The target is the PhnA protein.

Target sequence: MAKGKDKHNAYQNALQLLGKDLARRAKSKCELSGTPGTLRIFDLEGFGTEPSLDHTLMVCPEVAAHLEHKGLKGAALHYLETAVWSELPVIRRAAVRILEAVDEPWAREAIDNAKMMDANTAEDDEVY

Starting binder sequence: QYRALIKLVERFIRALDRRGIVDDHMEKARERMLRKFRRAVRRGDGDSEEARRLRELLERMIRAFEKLIEREEERERNQ

In silico complex, binder last:
Amino acid sequence: MAKGKDKHNAYQNALQLLGKDLARRAKSKCELSGTPGTLRIFDLEGFGTEPSLDHTLMVCPEVAAHLEHKGLKGAALHYLETAVWSELPVIRRAAVRILEAVDEPWAREAIDNAKMMDANTAEDDEVY
Amino acid sequence: QYRALIKLVERFIRALDRRGIVDDHMEKARERMLRKFRRAVRRGDGDSEEARRLRELLERMIRAFEKLIEREEERERNQ
């Protein structure tokens, strides 16, 4: 009990330490939808993995709900069609997580585009 | 042939930017892909597997941009 609580607190502290870097990267806008306003840290890996810029992002409340597969109404999801073109692999990964719950032809096409972008980015990272 | 494709992508990006649709991530992705594509063409590798993948990716980006423009035009007509 106490050991588990200490690990959870350490995880939360590690997330908060990323906050400056995440805020700088996000430029006060949701990293998926571009919506300005209140943002929070979302960790695609969750508790059990060391927090990292590679799997965390800043999102608005509506997008956070989408990442939990809630509120998936078609018109509210069009931002995903541009998010898959992001230069940042973490943003493309987050977009795919939502798209996998949509199960429509346009979402499958967007997922395919993200996969092609992932392959292109991976090649650049290897050269770097 | 590849120069025409590059110019088309740039034209659509400008059209989207005038409508306030394109964000920094899409612009940076376009610039990175075009840079890689120009490099491959300069090396004389226009038919390489890398060049073909980049061409397909650019064509997919063009189709995606066309859909975004069409959606915005439909929304404007319905107002």

Every structure and change in binding described here is a computed prediction, not a measurement.

How would E72Y, at a binder position in helix 3 with no lasting target contact, change the binder's engagement with the target?

It leaves predicted engagement about the same. The tyrosine finds no steady partner either, which probably explains the result, although a few contacts shift elsewhere. The starting design remains the parent, meaning the best design so far, on which each step builds.

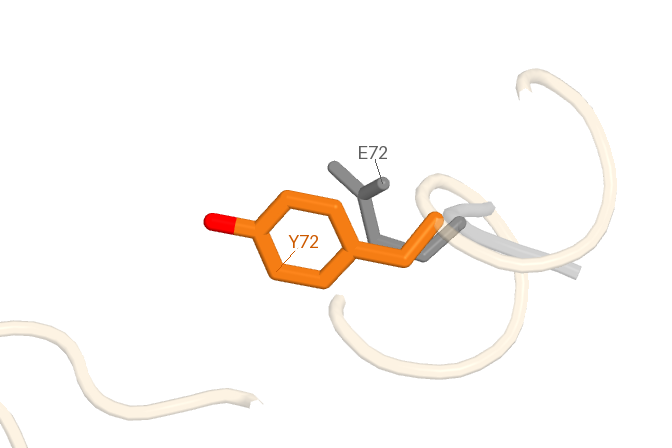
E72Y, with the old side chain gray and the new one orange; target residues, blue in the close-ups, are too distant to appear here. These views use one predicted model apiece and draw its polar contacts as dashes; only those that persist from model to model count as bonds in the text.

The binder's K28, in helix 2, rests against the target's E87. What's K28R likely to do to binding?

Likely next to nothing. Arginine keeps the contact with E87 and adds a salt bridge to it. Charge pairs exposed to water often bring little net gain, which may be the case here. The parent keeps its lysine.

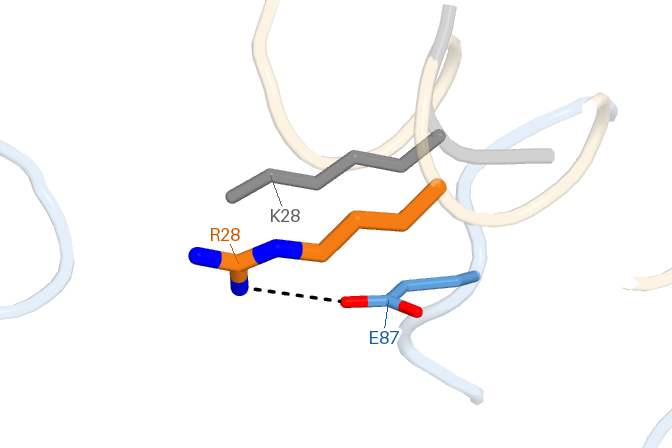
K28R beside the target's E87.

Does K67I, which removes a helix 3 salt bridge to the target's E109, weaken the interaction?

No, the modelled interaction is essentially unaffected. Isoleucine only grazes the target's E81, but the binder's R63 takes over the pairing with E109, plausibly covering the loss. The swap is not kept.

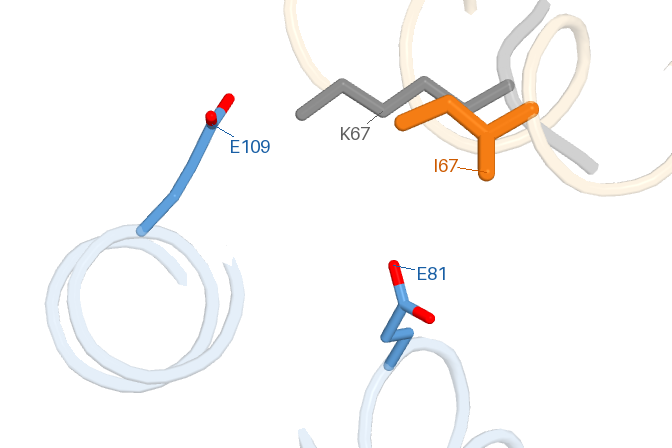
K67I with the target's E81 and E109.

In helix 2, the binder's K36 hydrogen-bonds to the target's N120 and forms salt bridges with E123 and D124. How would K36R change engagement?

It weakens predicted engagement, so K36 stays. Arginine retains the bonds to N120 and E123, but lies against D124 without a salt bridge. Lysine's compact charged tip may be better placed to serve both acids.

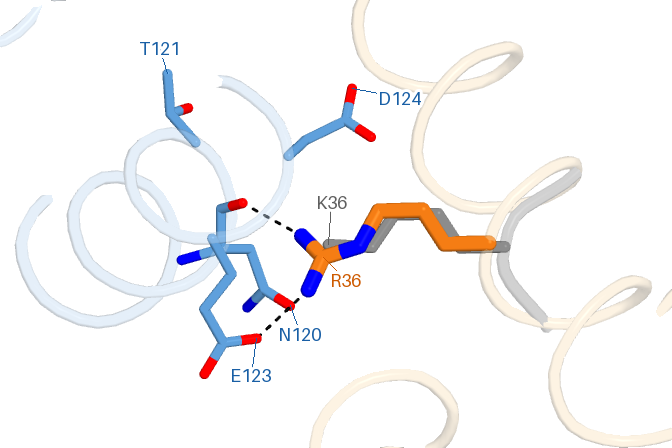
K36R among the target's N120, T121, E123 and D124.

The binder's K28 touches the target's E87, while its R71, in helix 3, leans on the target's H78 and pairs with E81. What are K28R and R71Q together likely to do to binding?

Likely diminish it, and both are dropped. R28 still touches E87 but sits near the target's positively charged K27. The shorter, neutral Q71 loses the salt bridge and hardly reaches H78 or E81. Since K28R alone makes little difference on this parent, losing R71 is the likelier cause.

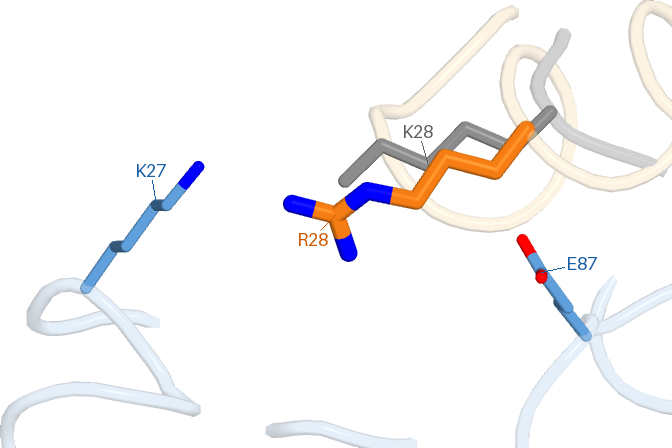
K28R, one of the paired swaps, with the target's K27 and E87.

The binder's L57, in helix 3, nestles among the target's W85, M116, M117 and N120. Does L57Y weaken the interaction?

Yes, it is predicted to, and the parent stands. Tyrosine touches M116 and N120 but loses W85 and M117, while the binder's K36 gives up a hydrogen bond to N120. A rigid ring with a polar tip may fit this largely greasy patch poorly.

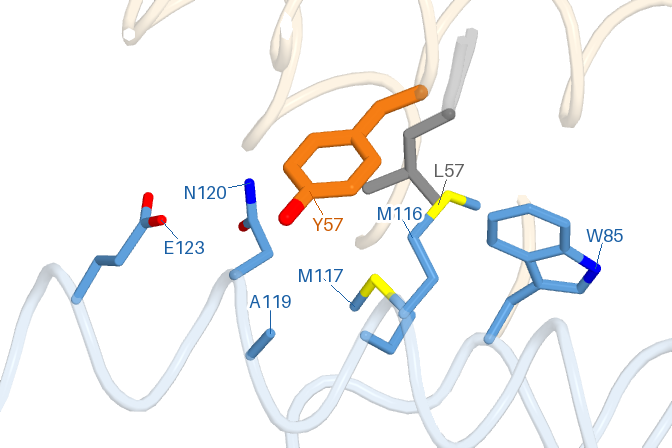
L57Y with the target's W85, M116, M117, A119, N120 and E123.

How would engagement change with L57M, in that same patch, together with K67R, at the binder lysine that pairs with the target's E109?

Predicted engagement strengthens, and both swaps enter the parent. M57 lies against the target's M116, M117 and N120, though not W85, which the binder's A29 now meets. R67 bridges the target's E81 and E109 and touches W106, and the binder's R63 also pairs with E109. Methionine's flexibility and arginine's broad charged group could each help, but this step cannot separate them.

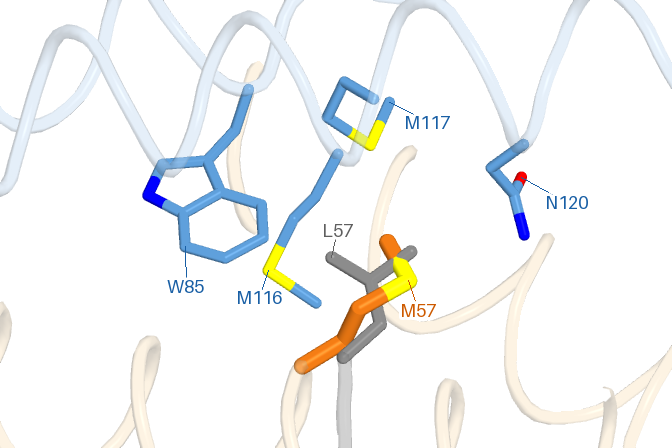
L57M, one of the paired swaps, with the target's W85, M116, M117 and N120.

With the binder's M57 now against the target's M116, M117 and N120, what's M57I likely to do to binding?

Likely reduce it, so methionine stays. Isoleucine keeps M116 and N120 but, like tyrosine, misses M117, and the binder's K36 loses its salt bridge to the target's E123. A shorter side chain that branches near the backbone probably follows this surface less well.

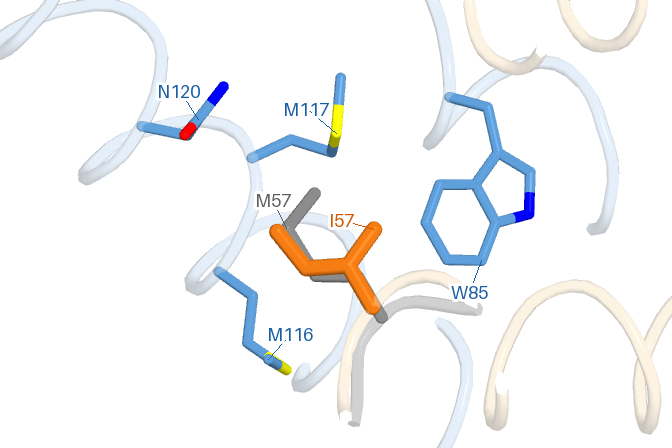
M57I with the target's W85, M116, M117 and N120.

The binder's R60, in helix 3, lies along the target's W85 and M116 and hydrogen-bonds to N113. Does R60L weaken the interaction?

Yes, the predicted interaction is far weaker, and the swap is discarded. Leucine holds on to M116 alone, and the binder's R63 parts from the target's E109. Arginine seems to do two jobs here, with its long stem covering nonpolar surface and its tip bonding to N113. Leucine has neither the reach nor the polar tip.

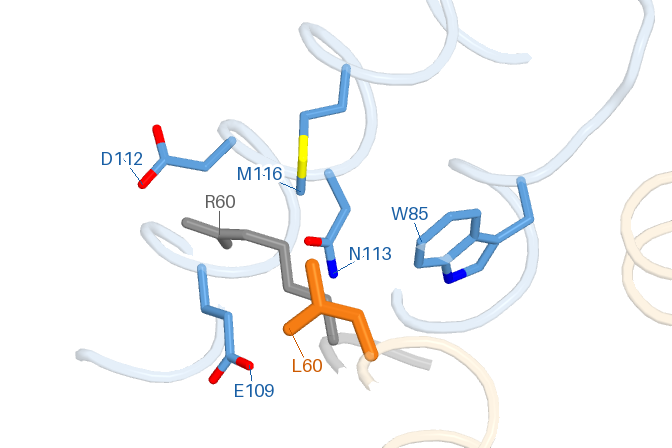
R60L with the target's W85, E109, D112, N113 and M116.

How would A29Y, where a small helix 2 side chain meets the target's W85, change the binder's engagement?

It sharply weakens predicted engagement, so A29 remains. Tyrosine touches the target's W85 and M117 and makes a backbone hydrogen bond with E87. However, the binder's K36 loses its bridge to the target's E123, and its K28 nears the like-charged target residue K27. The ring may gain local contacts at the cost of the wider fit.

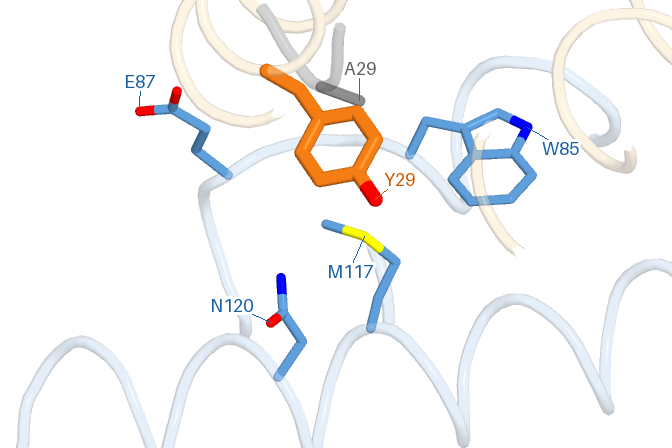
A29Y with the target's W85, E87, M117 and N120.

In helix 2, the binder's M26 touches the target's T82, and A29 touches W85. What are M26R and A29G together likely to do to binding?

Likely diminish it, and neither is kept. R26 adds a hydrogen bond to T82, but G29 only skims the target's W85, E87 and M117, and the binder's R67 loses its bridge to E109. Glycine may loosen the helix, or a charge at 26 may be costly to bury. Either swap could be responsible.

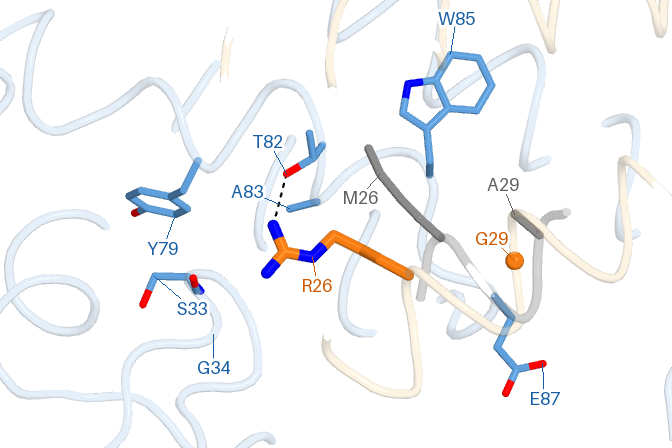
M26R and A29G, with the old binder overlaid on the new pose, near target residues including T82, A83, W85 and E87.

The binder's A64, in helix 3, only brushes the target's E81 and W85. Does A64V weaken the interaction?

No, the modelled interaction tightens, and V64 joins the parent. Valine's contacts are still light but extend to the target's T82 and N113. Among other shifts, the binder's M33 reaches N120 and its L68 moves from E81 to T82. A little extra nonpolar bulk probably fills spare room.

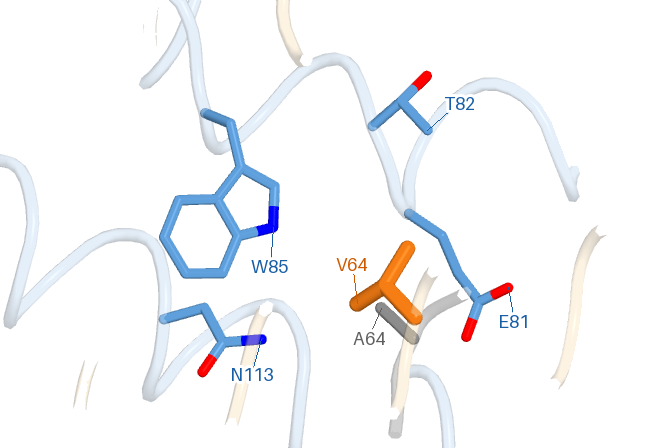
A64V with the target's E81, T82, W85 and N113.

How would V64R, replacing that valine and its light contacts with the target's E81, T82, W85 and N113, change engagement?

Predicted engagement falls steeply, and valine stays. The binder can no longer be placed reliably on the target, so there are no trustworthy new contacts to describe. Perhaps a space that suits valine cannot take a long, charged side chain.

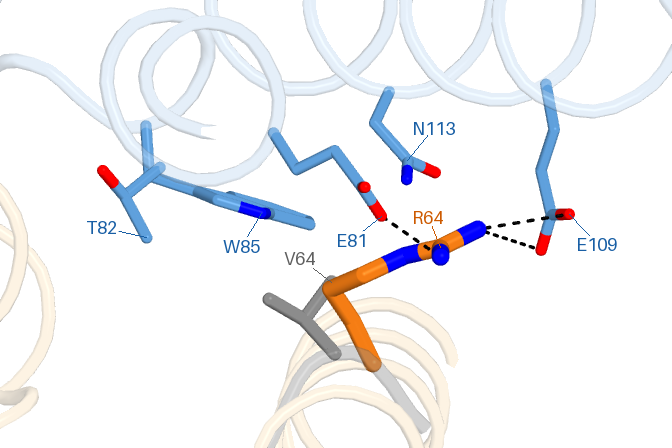
V64R with the target's E81, T82, W85, E109 and N113.

In helix 3, the binder's E56 rests on the target's M116, and R67 bridges E81 and E109. What are E56I and R67Y together likely to do to binding?

Likely lessen it, leaving the parent unchanged. I56 still touches M116. Y67 gives up both salt bridges and settles against the target's H78, while the binder's R71 loses its hold on H78 and E81. The lost charge pairs are a plausible cause, though neither swap is tested alone.

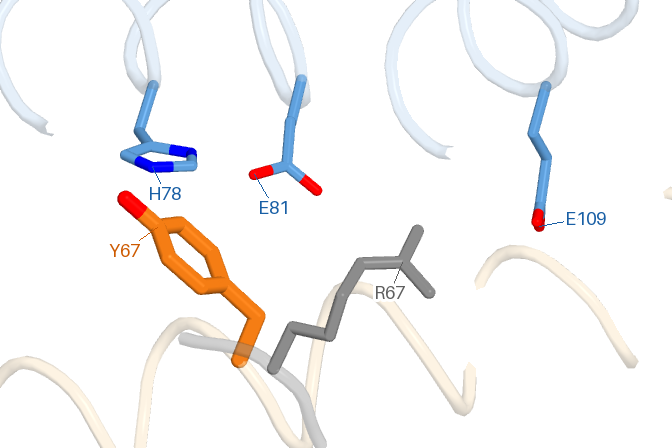
R67Y, one of the paired swaps, with the target's H78, E81 and E109.

Does M61I, at a helix 3 position that sits against the target's W85, weaken the interaction?

No, it is predicted to tighten, and I61 is carried forward. Isoleucine touches the same tryptophan and nothing changes elsewhere, so the contacts do not explain the gain. One possibility is that a less flexible side chain gives the ring a firmer seat.

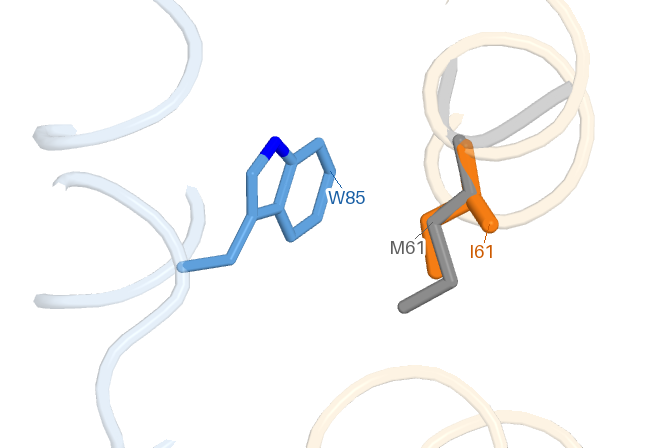
M61I beside the target's W85.

Neither the binder's E31, in helix 2, nor its I62, in helix 3, has a steady target partner. How would E31A with I62L change engagement?

They leave computed engagement about the same and are not adopted. Neither new residue makes a lasting target contact, and both suit a helix, so the fold probably absorbs them.

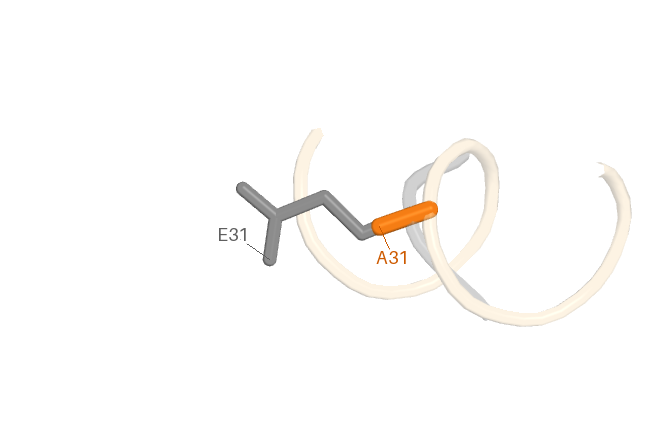
E31A, one of the paired swaps, with no target residue near enough to draw.

The binder's K28 still touches the target's E87 and now lies near the target's K27. What's K28R likely to do to binding on this parent?

Likely diminish it, so lysine stays. Arginine has the same neighbors, but the binder's R32 and K36 each lose a hydrogen bond to the target's N120. The swap is neutral on the starting design, which suggests that its effect depends on how the rest of helix 2 is seated.

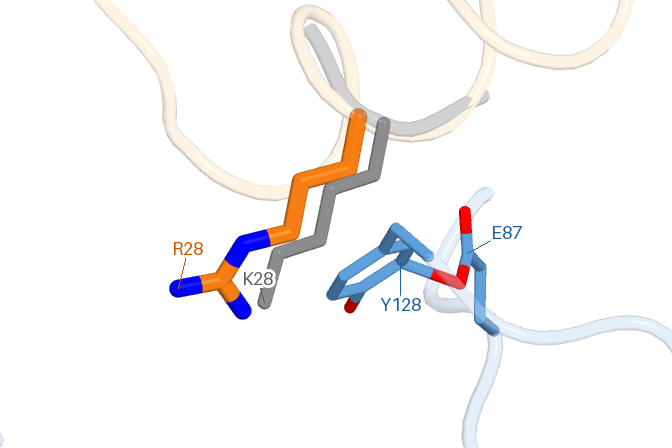
K28R with the target's E87 and Y128.

Does R53V, at a helix 3 arginine that forms a salt bridge with the target's E123, weaken the interaction?

Yes, the predicted loss is large, and R53 is retained. Valine cannot pair with E123 and only grazes the target's M116. The binder's R32 and M33 also lose contacts with N120, and its K28 leaves E87. The salt bridge may help hold both helices in position.

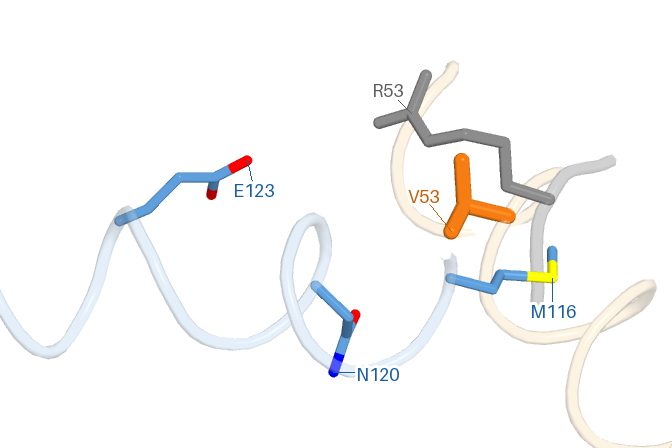
R53V with the target's M116, N120 and E123.

How would L5A, at a helix 1 position with no sustained target contact, change the binder's engagement?

It greatly weakens predicted engagement and is set aside. Alanine has no steady target contact either, so the interface offers no explanation. Leucine may belong to the binder's own core, supporting the two helices that face the target.

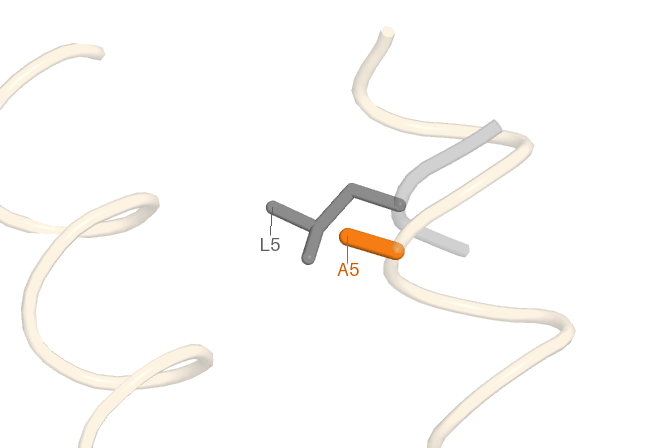
L5A, with no target residue near enough to draw.

Which design comes out best overall?

It is the one carrying L57M, M61I, A64V and K67R, which is predicted to bind far better than the starting design and has a confidently modelled interface.

Final binder sequence: QYRALIKLVERFIRALDRRGIVDDHMEKARERMLRKFRRAVRRGDGDSEEARRLREMLERIIRVFERLIEREEERERNQ

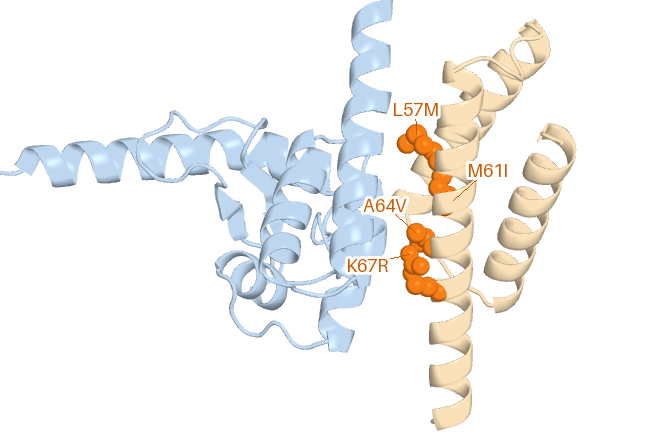
The final complex, with the target pale blue, the binder pale orange and the side chains that differ from the start as orange spheres.

What does this target want from a binder?

The predictions favor closely fitted nonpolar side chains facing the target's W85, M116 and M117. On the binder, that means flexible methionine at 57, isoleucine at 61, valine at 64 and a small alanine at 29. R60 adds both a long stem for this patch and a hydrogen bond to the target's N113.

Around that center, they favor positive charges facing the target's acids: the binder's R53 for E123, K36 for D124 and the nearby N120, and probably R71 for E81. The binder's R67 reaches both E81 and E109, although its benefit is seen only alongside M57.

They argue against tyrosine at binder positions 29 and 57, isoleucine at 57, arginine at 36 and 64, and shorter nonpolar replacements for R53 or R60. Arginine at 28 is neutral at best. They also favor keeping the binder's L5, even though it makes no steady contact with the target.